# A nanobody against a Devosia DUF3828 protein

The starting design is a nanobody (VHH) that sits against loops of a DUF3828 domain-containing protein from Devosia sp. All structures here are computed, as is each verdict on whether binding rises, falls or holds.

Target: MRPVITTILFSTLCLPAAAQPVTLTPQQVGQIFCIARLGNDMAPVGGLLTADLAATISAAEARNEEVRRGHPDEKPPLGDGIPWQAFPDYADQCEAGKVTFMMDEARVALDYAFTTYPDAGFTDTLSLRLVEDPLGTRVWRIDDIAYANGANLRAALASAFLD

Starting design: QVQLVESGGGLVQAGGSLRLSCAASGSISDDYLIGWYRQAPGKQRELVATIGFGDILNYADSVKGRFTISRDNAKNTVYLQMNSLKPEDTAVYYCRHLLRRRGGLREYWGQGTQVTVSS

Numbering runs sequentially along each chain, without an antibody scheme. In the binder's CDR1, Y32 lies against target F87, F114 and A120. CDR2 reaches target F87, A148 and N149, while CDR3 gathers around target Y117. From the framework, Y37 hydrogen-bonds to target D119, which also forms a salt bridge with binder R96.

Substitutions are always in the binder. Each variant is compared with the parent sequence, meaning the best design so far.

## CDR1 and CDR3

Y32A/R96N/R100N replaces the ring against target F87, F114 and A120, the salt bridge to target D119, and an arginine grazing target F87 and D89. With these substitutions, the binder is expected to bind far less tightly. No reliable pose emerges. Losing aromatic packing and a charge pair together is a plausible cause.

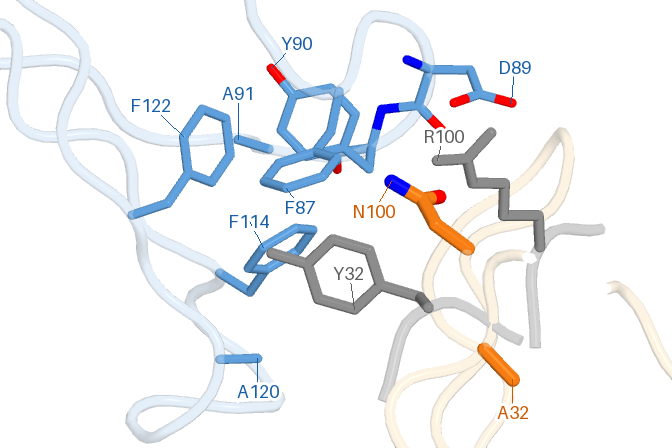
Y32A and R100N are laid onto the parent pose near target F87, D89, F114 and A120, with old side chains gray, new ones orange and target residues blue. Only one of the repeated predictions is pictured each time, with dashes for its possible hydrogen bonds; a bond that most other predictions lack is treated as absent in the text.

L33Q/L105F changes two leucines. L33 only brushes target D119, while L105 rests on target F114 and Y117 and hydrogen-bonds to Y117 through its backbone. The resulting complex is likely tighter than with the parent sequence, and both substitutions are kept. Q33 hydrogen-bonds to the backbone of target D119 and contacts A120. F105 loses the backbone bond but extends its packing to target F87 and Y90. Elsewhere, binder L47 meets target D119, binder R101 gains a backbone hydrogen bond to target Y90, and binder I56 leaves target N149. An amide probably suits the exposed backbone and a ring the aromatic cluster, though their contributions cannot be separated.

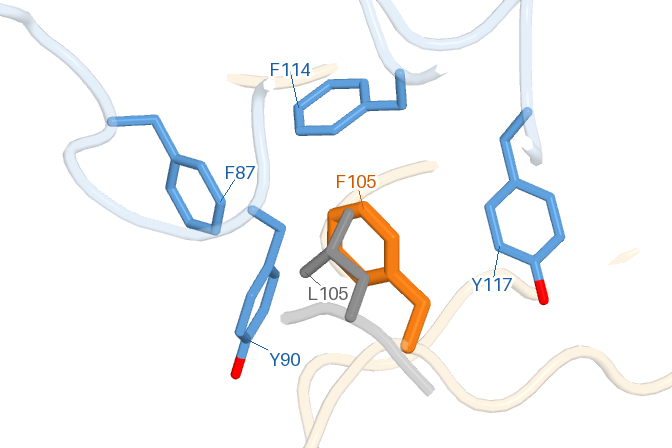
L105F is shown among target F87, Y90, F114 and Y117.

## CDR2 beside target A148 and N149

In I34V/G52N/G54A, only G54 starts with any steady contact, a faint one with target N149. It would seem that these substitutions leave predicted affinity higher, and all three carry forward. A54 nestles against target A148 and N149, N52 grazes target G121, and V34 makes no lasting contact. The added methyl may fill a small gap, and replacing glycines may stiffen the loop.

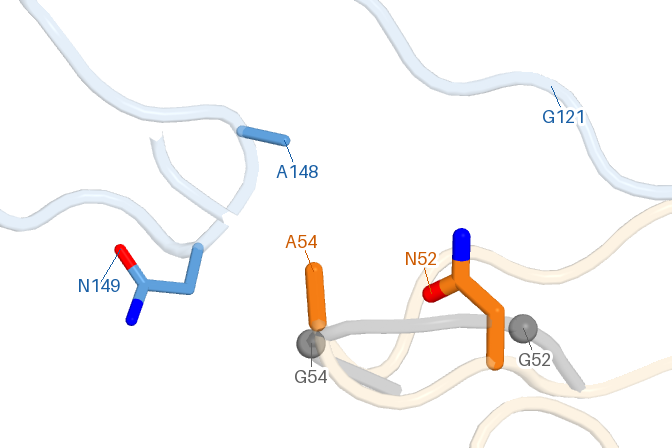
G54A and G52N are shown with target G121, A148 and N149.

I56T alters a residue that now only skims target A148. This variant's engagement with the target likely intensifies, and it becomes the parent sequence. T56 skims the same residue, so the contacts do not explain the gain.

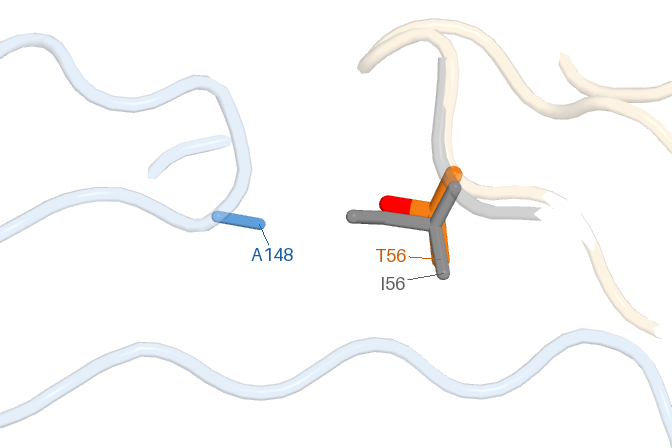
I56T is shown beside target A148.

## Around target F87

Q33L/N52A/F105L replaces the glutamine bonded to target D119, an asparagine brushing target G121 and F122, and the ring against target F87, Y90, F114 and Y117. With these changes, the binder is expected to bind much less tightly. It cannot be placed with confidence. The result fits a role for Q33 and F105, although N52A may contribute.

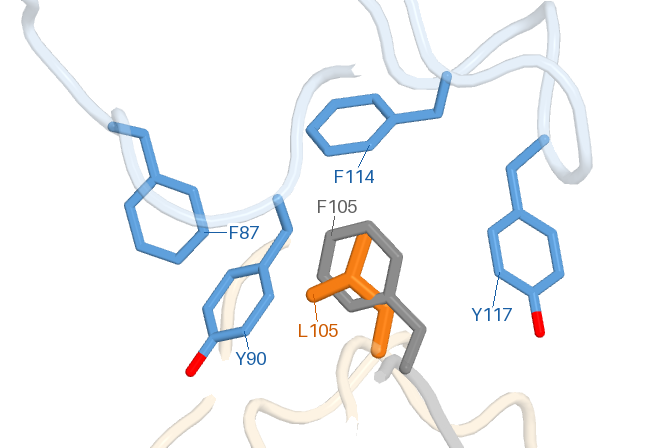
F105L is shown with target F87, Y90, F114 and Y117.

F53G/G104A changes a phenylalanine lying on target A86, F87 and F122, plus a glycine in slight contact with target Y90. The complex is likely far looser than with the parent sequence. Its geometry is uncertain. Removing the ring probably uncovers a hydrophobic patch, and CDR3 may also need glycine's flexibility.

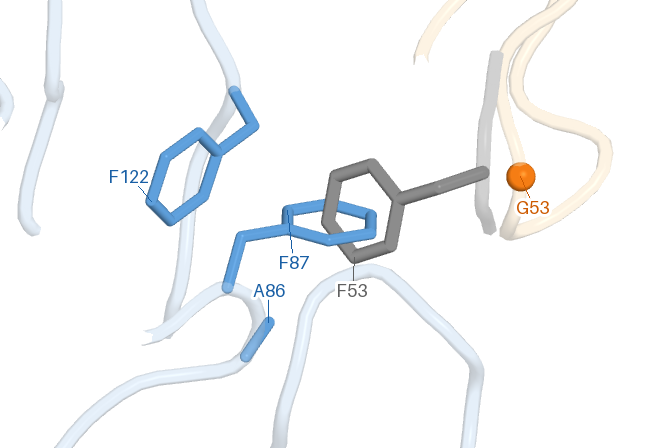
F53G is shown with target A86, F87 and F122.

Y32D/G104A changes that same glycine along with Y32, which contacts target F87, F114 and A120 and hydrogen-bonds to the A120 backbone. The pair would seem to leave predicted affinity far lower. No dependable pose is found. A carboxylate should be costly to bury among phenylalanines, but G104A again prevents a clean attribution.

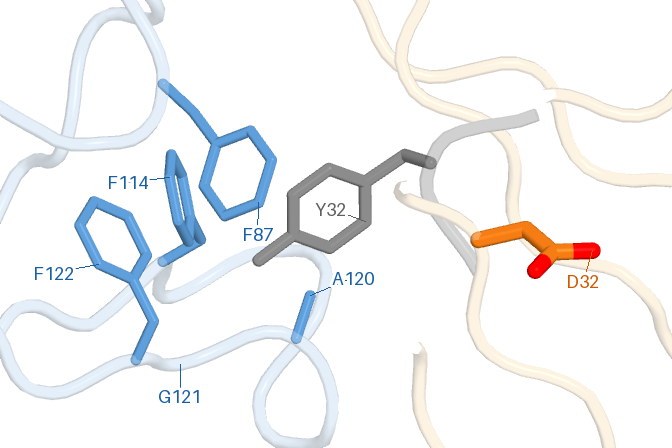
Y32D is shown with target F87, F114, A120, G121 and F122.

## The CDR2 edge and the aromatic face

A54L enlarges the side chain resting on target A148 and N149. The variant's engagement with the target likely fades sharply. L54 keeps both partners and binder Y37 adds packing against target D119, but binder F53 loses target F122. The site appears to have room for a methyl, whereas leucine may push the neighbouring ring out of place.

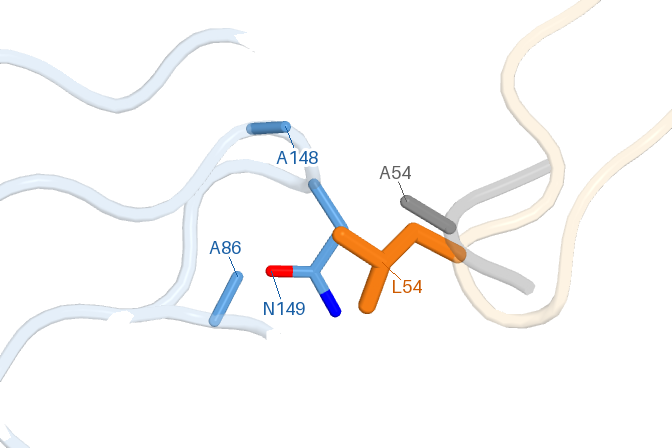
A54L is shown with target A86, A148 and N149.

R96Y/L98R/F105W alters the salt bridge to target D119, a leucine against target Y117, and the phenylalanine in the target's aromatic cluster. With this set, the binder is expected to bind far less tightly. There is no trustworthy pose to inspect. The lost charge pair, a new charge at a packing position and an oversized ring could each be responsible.

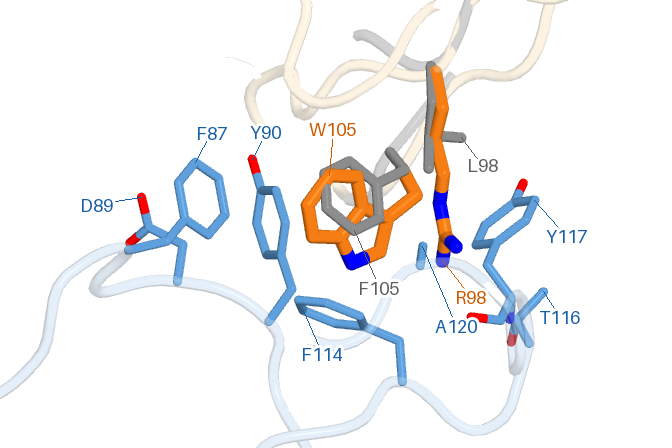
F105W and L98R are laid onto the parent pose near target F87, Y90, F114 and Y117.

F53Y/G104N adds a hydroxyl to the ring on target A86, F87 and F122, and a side chain to the glycine beside target Y90. The complex is likely looser than with the parent sequence. Y53 trades its patch for target N149. N104 gains a backbone hydrogen bond to target Y90, and binder Y32 and F105 pick up target P88. However, binder Y32 loses target F114, binder A54 loses target A148, and binder R100 loses its salt bridge to target D89. The hydroxyl may fit the nonpolar patch poorly and shift the interface.

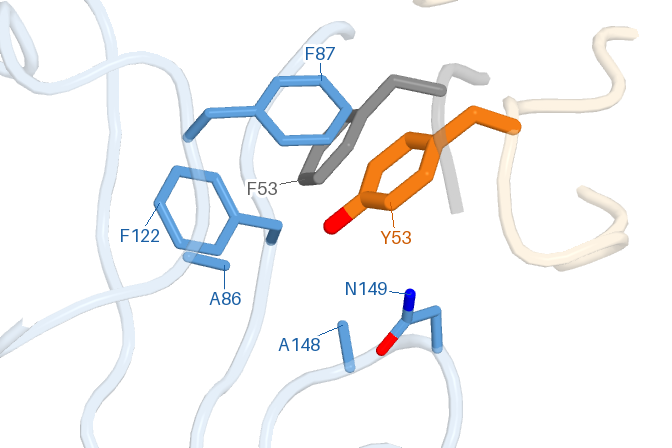
F53Y is shown with target A86, F87, F122, A148 and N149.

Y32S/F53M replaces two rings that share target F87, the first also meeting target F114 and A120, the second A86 and F122. It would seem to leave predicted affinity much lower. The modelled binder finds no convincing position. Serine is probably too short to stand in for tyrosine, and methionine lacks a flat aromatic face.

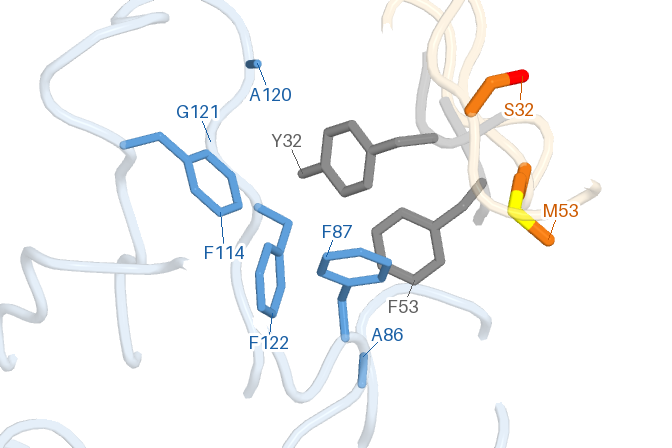
Y32S and F53M are laid onto the parent pose near target A86, F87, F114, A120 and F122.

## CDR3 along target Y90 and Y117

T56L/R101K changes the threonine grazing target A148 and the arginine with a backbone hydrogen bond to target Y90. This variant's engagement likely fades greatly. K101 keeps the bond, but L56 has no stable contact and binder R100 stops packing against target Y90. These modest changes do not fully explain the drop, though threonine also outperforms isoleucine, another larger hydrophobic residue, at 56.

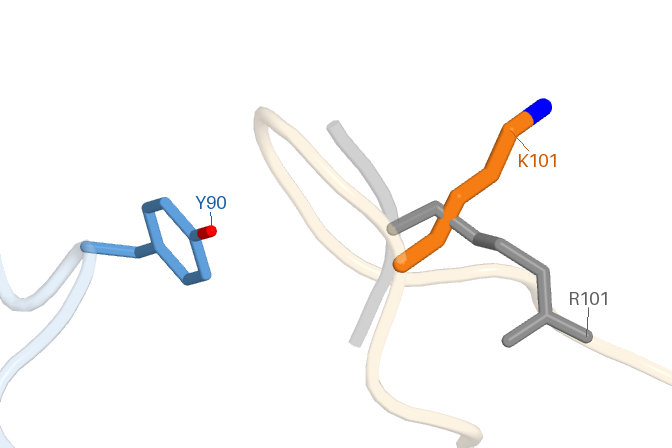
R101K is shown beside target Y90.

R96K/G104R/E107I changes the partner of target D119, the glycine near target Y90, and a glutamate lying against target Y117. With these substitutions, the binder is expected to bind much less tightly. Its placement is unresolved. Lysine keeps the charge but may miss arginine's reach and geometry, and either other change could disturb CDR3.

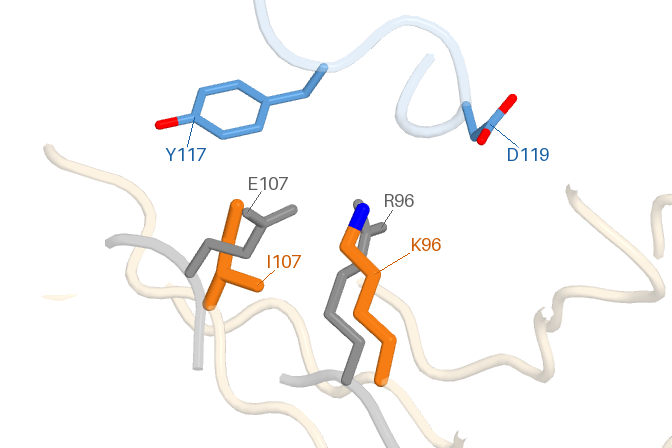
E107I and R96K are shown with target Y117 and D119.

A54G/T56I/F105L restores starting residues at two positions by target A148 and one in the target's aromatic cluster. The complex is likely far looser than with the parent sequence. G54 only brushes target N149, although I56 now lies against A148 and N149. L105 misses target F87 and Y90, binder L47 leaves target D119, and binder R101 loses its bond to target Y90. The isoleucine's packing apparently cannot offset these losses.

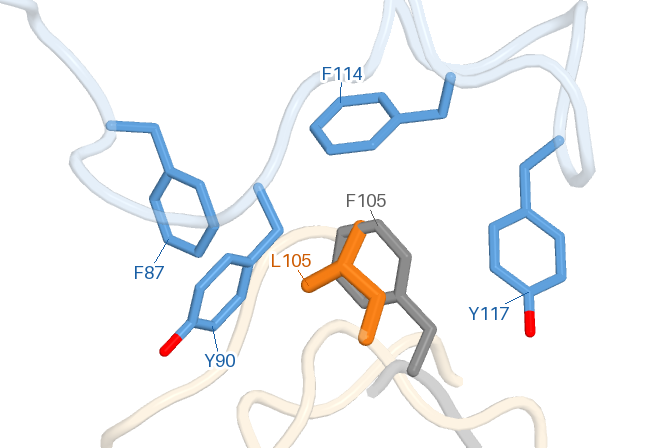
F105L is shown among target F87, Y90, F114 and Y117.

S29F/A54G/F105L changes a serine with no persistent contact, the methyl against target A148 and N149, and the same CDR3 ring. It would seem to leave predicted affinity far lower. F29 finds no steady partner and G54 merely grazes target N149, while binder F53 gains target A148. L105 keeps target F87, F114 and Y117, but both it and binder R100 lose their packing on Y90. Weaker coverage of target Y90 accompanies both A54G/F105L variants and may partly explain them.

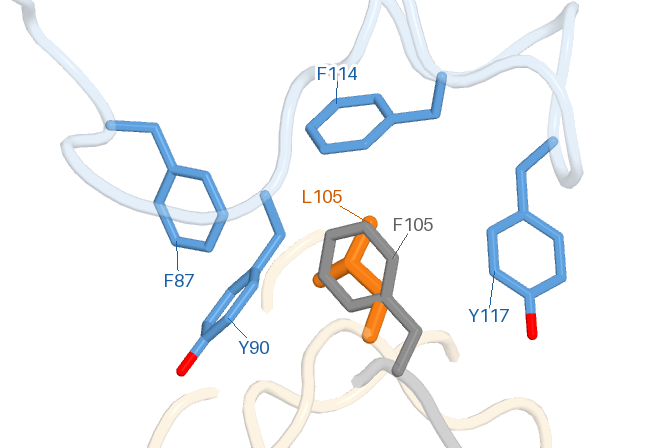
F105L is shown against target F87, Y90, F114 and Y117.

## The whole interface

The best design carries L33Q/I34V/G52N/G54A/I56T/L105F. It is predicted to bind far better than the starting design, with moderate confidence in the modelled interface.

Final design: QVQLVESGGGLVQAGGSLRLSCAASGSISDDYQVGWYRQAPGKQRELVATINFADTLNYADSVKGRFTISRDNAKNTVYLQMNSLKPEDTAVYYCRHLLRRRGGFREYWGQGTQVTVSS

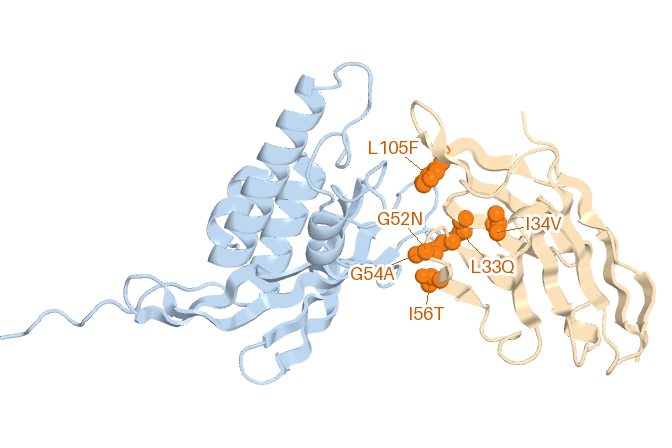
The final complex is shown with the target pale blue, the binder pale orange and side chains that differ from the start as orange spheres.

The predictions favor aromatic coverage of target F87 and its neighbours by binder Y32, F53 and F105, with F105 also reaching target Y90, F114 and Y117. Around target D119, they favor polar partners: binder R96 for the salt bridge, Y37 for a hydrogen bond and Q33 for the backbone. Binder L98 and E107 lie against target Y117, while binder R100 and R101 hold the target's D89–Y90 segment.

Beside target A148, the predictions favor small side chains: alanine over leucine at binder position 54, and threonine over isoleucine at 56. Only these two preferences rest on single substitutions. The combined variants argue against removing or enlarging the key rings, replacing binder R96, or adding a side chain at binder G104.